Side-chain variants of a minibinder against an actinomycete NUDIX hydrolase

The target was a NUDIX hydrolase from Actinomycetes: MSGDPVDRVRRAAVRIAALAQDGLTYAVGDATKDYDAARYRELTELAADLLAAVSTSPREVLRAVLDTDVGYATPKVDVRAGVLDGRERFLLLRERSDGAWSLPGGWVDPGDRPAEAAVREVREETGYPVEVVKVVGVWERDARGKQPPMPVSVFHLYFLCRVVGERGRPEELETLDVGWFGLDELPELSRQRISRWELERLLAHHRDPALPTEWD

The starting design was a 71-residue minibinder: MKKLVAVAKKVYERSENGELDDEEDSELPLNDEILLWLKKAVAAEEKGDPLFEKYARKHLNHVRENVFQPR

This is the structural model for those sequences.
């Protein structure tokens, strides 16, 4: 993946867009920097051109995604909850978007604490009340090879969790199904969200919570 | 988010009319979730519903996950 020309262009475009966004943060609202702001806006358009050149998606949608953030460009954060039971089975949910299975989780909103977000996502998506046991790993999405690649940088925070009460009613309508699966009976996993590798790391930490948190 | 919703709405409408195939070498990255939250966000915006922000954020997240399809 990292040597793939398409991926190199995508990563460069994401970086160009991030730099332009950083520049605009200081230039907007300062009339003495109108030329600088125009240059940063042009760089954003060039980043969109590069993304469109190596993507089958419409340029205008790719371009609009680049406008969804302001201020200093930082990676977005996503949490995933590895909820394991006493039989070493994972709580998985079936996603409406691709019909495949993944861990509960989602993007962290500003103002959220990461562990609270993981607990909330599990409750909303599956109905299970859980508590966080530990952080298992912090990994960059691109480094994990998830597909399709994204036009933003993303860190995934993986928490090991356990159930602490009776299942309530799920609040999330995107979830098609919820189930418990051991590693030897995994359903089709969502390639954009999870792989067997992450599940193996979660199981290792379930078996030995003294293992240190992993990172890339 | 209003810009993304507006652009996505326009692109979706062009796709339904068959207009993308003739003039662009591109494929619309539509799935059920992108469409679900797009429709909810558009409806909420037209009504001035404060839930617009929630729906638009869900739409954005699914777009981010799917919009880059390598050529």

All structures and binding outcomes described here were predicted by computer, not measured.

On one side of the site, the binder's first helix lay against the target helix carrying E60, V61, A64 and T68. The target loop from S55 to P58 met both the binder's tail and the long loop after its first helix. On the other side, the binder's second and third helices faced a more polar surface that included target R96, W107, D109, E172 and E174.

The mutation Q69→T, in the binder's tail, left predicted affinity about unchanged. Glutamine had used its backbone to hydrogen-bond with target S55 and T56, and had rested against target P148. Threonine kept the backbone bonds and added bonds to target T56 and S57, but gave up the proline contact. The exchange brought no net benefit, and the starting design was retained.

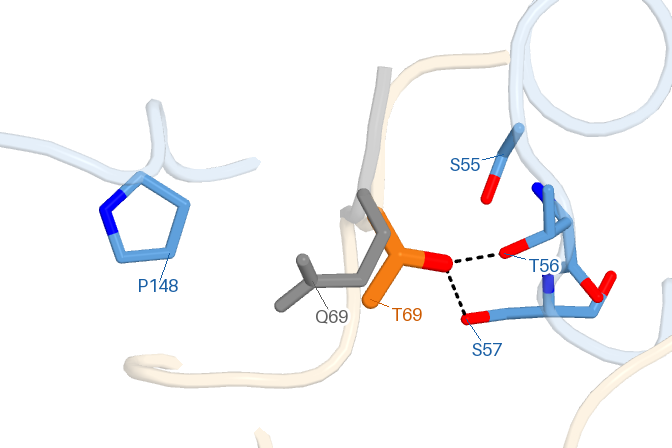
Q69→T beside target S55, T56, S57 and P148, with the old side chain gray, the new one orange and target residues blue. Only one of the repeated predictions is pictured each time, with dashes for its possible hydrogen bonds; some don't hold up in repeat predictions, and the text doesn't count them.

With F68→Q, predicted affinity fell. The tail's phenylalanine had nestled among target V6, R10, L51, V54, S55 and P149, a largely nonpolar pocket that a polar amide would probably fill poorly. The mutant could not be placed reliably on the target, and F68 stayed.

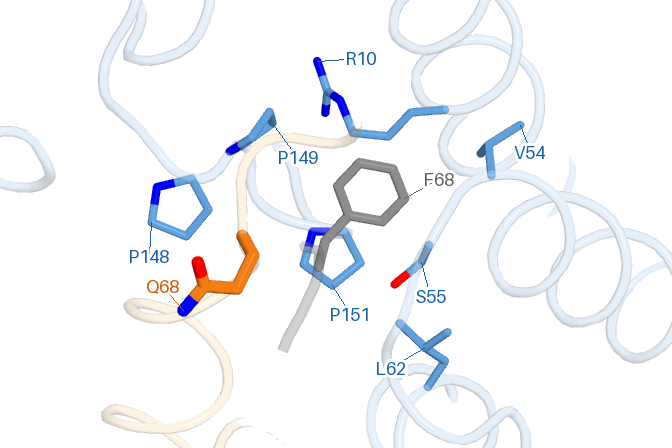
F68→Q laid onto the earlier design's pose, among target R10, V54, S55, L62, P148, P149 and P151.

L30→F, in the binder's long loop, produced a large increase in predicted affinity. Leucine had made no consistent contact with the target, whereas phenylalanine reached target V61. Binder V67, which also touched V61, gained a contact with target V65. The larger ring plausibly completed a hydrophobic cluster joining loop, tail and target helix. This mutant became the best design so far.

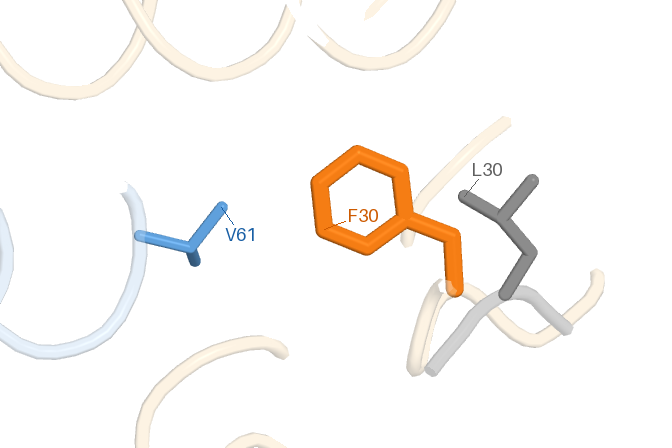
L30→F beside target V61.

Predicted affinity dropped sharply with Q69→S, which was set aside. Serine kept the backbone pairing with target T56 but lost the bond to target S55. Elsewhere, contacts from binder N31, E65 and V67 to target S97, Q192 and V65, respectively, disappeared. Since threonine had been tolerated in the starting design, length alone seemed an unlikely cause; the more flexible serine may have held the tail's backbone less firmly.

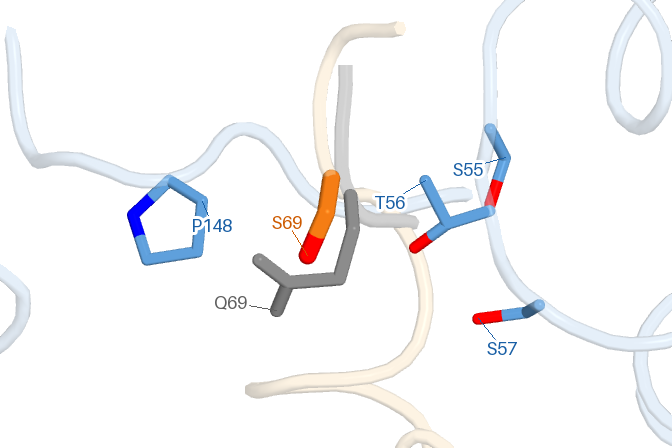
Q69→S beside target S55, T56, S57 and P148.

At the end of the third helix, N66→L made little difference to predicted affinity. Asparagine had only grazed target P148 and Q192. Leucine settled against P148, but binder E65 lost its backbone bond to target Q192 and binder P29 left target P58. Gains and losses may have cancelled, and the mutation was not kept.

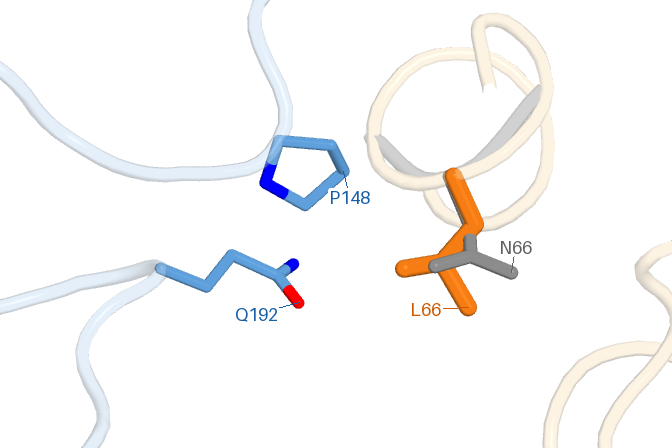
N66→L beside target P148 and Q192.

R64→A, in the same helix, caused a large decrease in predicted affinity. Arginine had lain against target W107, though close to the like charge of target K76. The alanine mutant had no dependable binding arrangement, suggesting that a long, cationic side chain against the indole ring was worth more than relief from repulsion. R64 was retained.

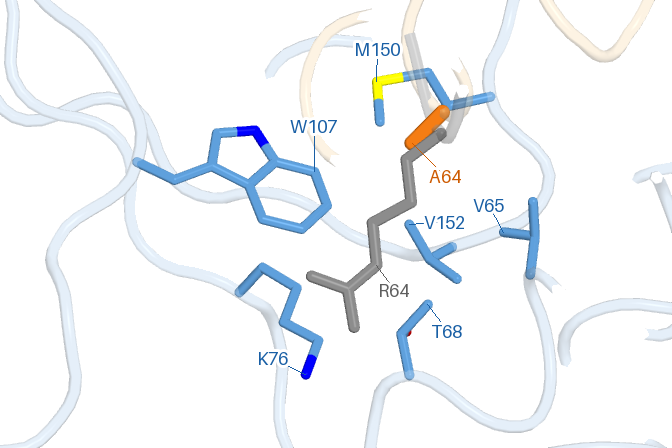
R64→A among target V65, T68, K76, W107, M150 and V152.

Predicted affinity rose with S26→K in the long loop. Serine had simply touched target P58. Lysine lay along target T56 and S57 and hydrogen-bonded to the backbone of target A52, S55 and S57, while binder R71 gave up its contacts with A52 and T56. Carbonyl oxygens exposed at the end of a helix are natural partners for an ammonium group, which may explain the gain. The mutation was carried forward.

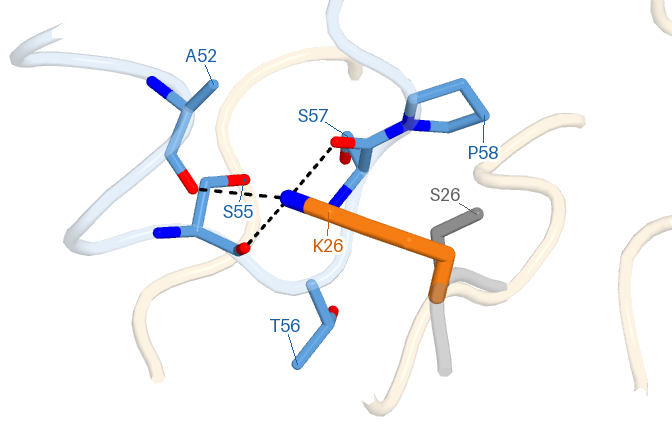
S26→K beside target A52, S55, T56, S57 and P58.

The first-helix mutant R14→K roughly matched the best design so far in predicted affinity. Both side chains formed a salt bridge with target E60, so the positive charge apparently served in either form. A contact between binder K40 and target L173 vanished at no evident cost. Arginine remained.

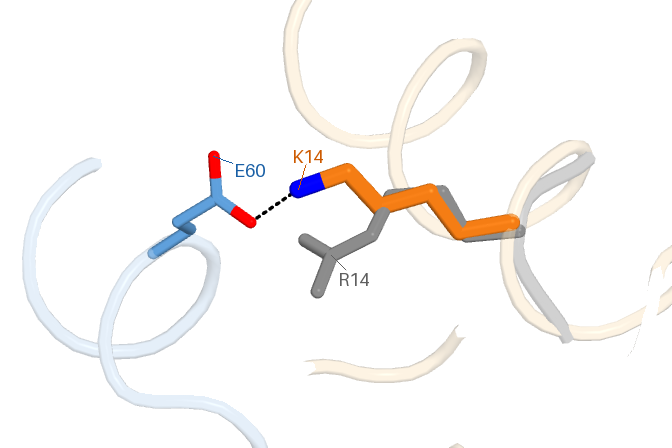
R14→K beside target E60.

Predicted affinity increased with L4→F + N66→V. In the first helix, phenylalanine preserved leucine's contacts with target A64 and T68 and extended them to V65. Valine, like the asparagine before it, only brushed target P148 and Q192. Binder L28 took over from P29 against target P58, and binder V11 left target V61. Broader coverage of the target helix was a plausible cause, but neither mutation was tested alone. Both were carried forward.

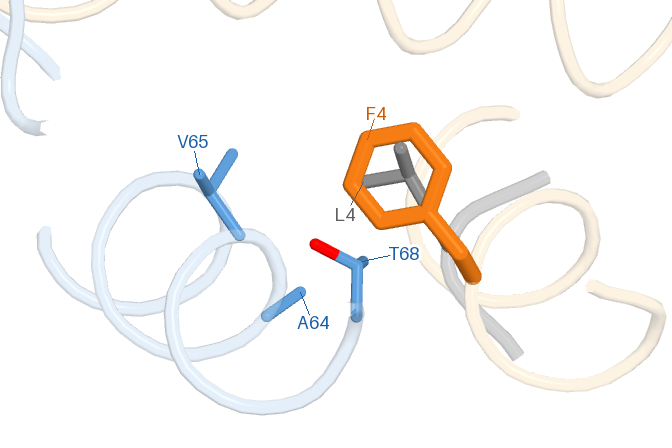
L4→F beside target A64, V65 and T68.

The reversion K26→S left predicted affinity essentially level. Lysine's bonds to the backbone of target A52, S55 and S57 were lost, and serine returned to target P58. Those bonds thus seemed dispensable in a design carrying F4 and V66, despite the earlier gain, and the contacts did not reveal why. The best design so far kept K26.

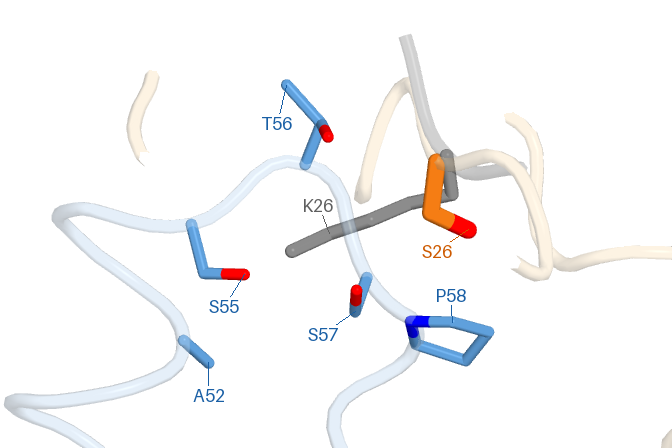
K26→S beside target A52, S55, T56, S57 and P58.

L28→H lowered predicted affinity and was dropped. This loop leucine had pressed against target P58, which histidine scarcely reached. A proline ring offers a small nonpolar surface, probably better matched by an aliphatic side chain than by a polar imidazole.

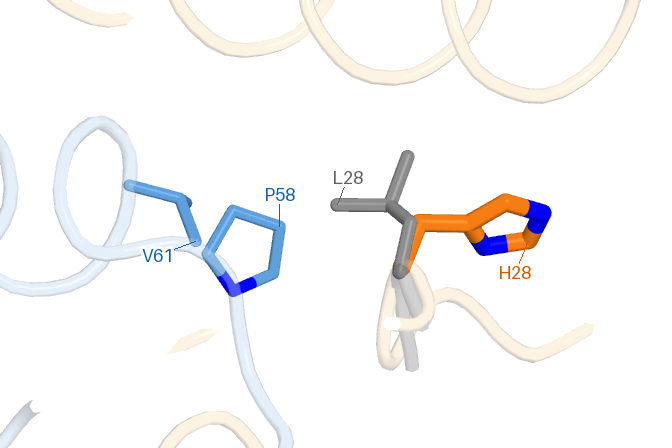
L28→H beside target P58 and V61.

For the loop mutant F30→V + N31→I, predicted affinity fell steeply. Valine did not maintain phenylalanine's contact with target V61, and isoleucine traded asparagine's contact with target S97 for a glancing approach to target P58. Binder H62 also lost its packing against target E174. The result agreed with the earlier advantage of phenylalanine over leucine at position 30, although the share of each mutation could not be separated. Neither was kept.

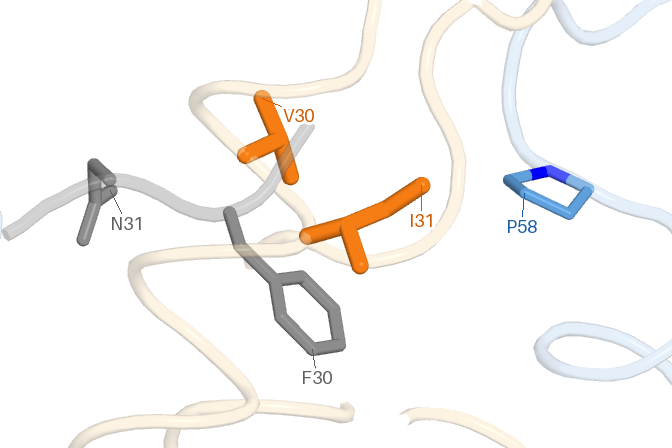
F30→V + N31→I near target P58, with the old binder laid onto the new pose.

A rise in predicted affinity followed R57→K in the third helix. Lysine formed a salt bridge with target D109 just as arginine had, so the local contacts did not account for it. Farther away, binder V11 gained a contact with target P58, and binder E33 formed a salt bridge with target R96, moving clear of the like-charged target E95 and losing a bond to the backbone of target S97. These shifts may have contributed. The mutant became the best design so far.

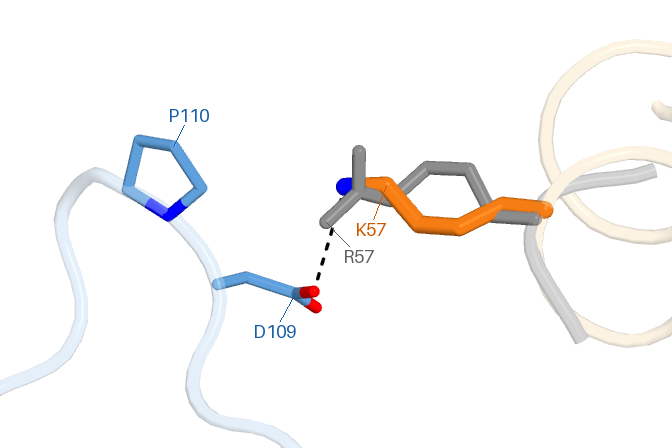
R57→K beside target D109 and P110.

Predicted affinity decreased greatly with L28→D + F30→S. Leucine had covered target P58 and V61, and phenylalanine had shared V61. With a charged and a small polar residue in their places, no trustworthy complex emerged. The likely cause was loss of the loop's hydrophobic face, though the pair did not show which mutation mattered more. Both were discarded.

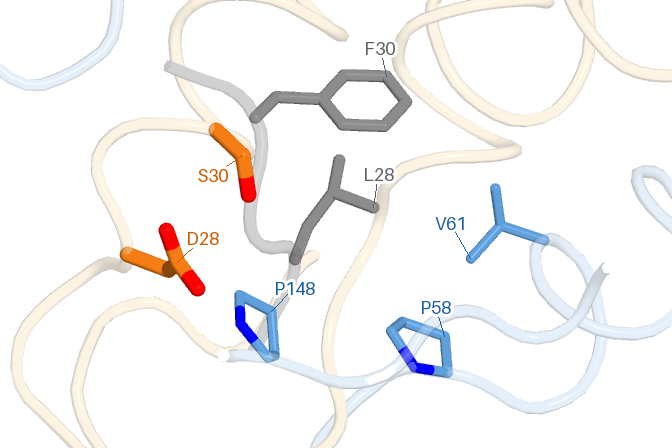
L28→D + F30→S laid onto the earlier design's pose, near target P58, V61 and P148.

With H62→Y in the third helix, predicted affinity held about steady. Histidine had touched and hydrogen-bonded to target E174, whereas tyrosine lay against target S97. Binder W37 also lost its hold on E174, and binder E65 its hydrogen bond to target W107. These polar contacts appeared replaceable, but tyrosine offered no advantage and H62 stayed.

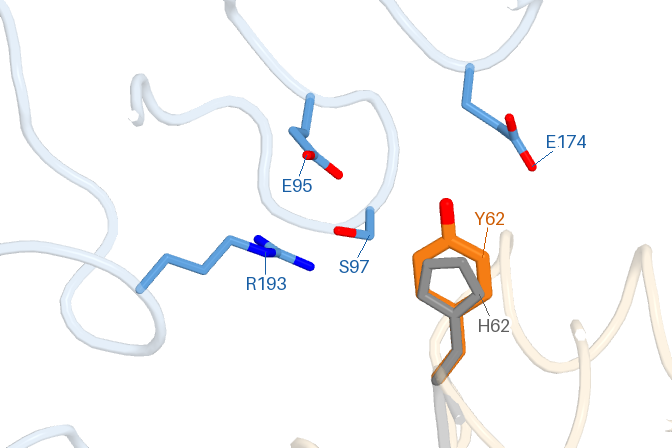
H62→Y among target E95, S97, E174 and R193.

The best design overall carried L4→F + S26→K + L30→F + R57→K + N66→V. Its predicted affinity was far above that of the starting design, and its interface was modelled with confidence.

Its sequence was: MKKFVAVAKKVYERSENGELDDEEDKELPFNDEILLWLKKAVAAEEKGDPLFEKYAKKHLNHVREVVFQPR

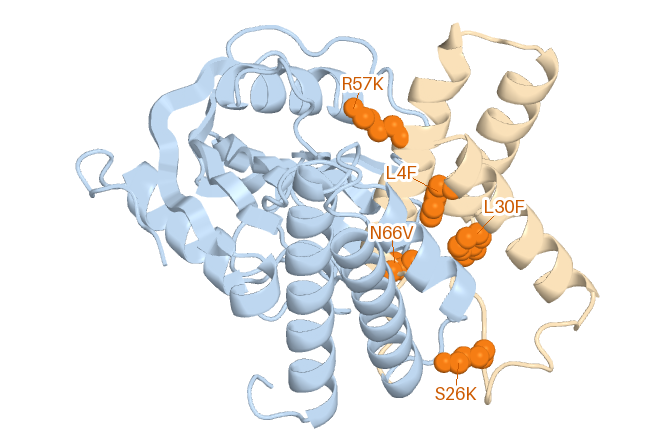
The whole final complex, with the target pale blue, the binder pale orange and the side chains that differ from the start as orange spheres.

Taken together, the predictions favored a binder that covered the target's nonpolar patches with large hydrophobic side chains: F30 on target V61, L28 on target P58 and V61, and F68 in the pocket around target L51 and V54. Binder F4 extended this coverage along the target helix, although its benefit was seen only together with V66. They also favored keeping R64 against target W107, and a residue at binder position 69, glutamine or threonine, that preserved the backbone bonds to target S55 and T56.

The polar positions allowed more freedom. Arginine or lysine served at binder position 14 opposite target E60, lysine was preferred at 57 opposite target D109, and histidine or tyrosine served at 62. Lysine at 26 helped in one background and was neutral in another. The changes to avoid, by these predictions, were polar replacements at binder positions 28 and 68, smaller side chains at 30, alanine at 64 and serine at 69.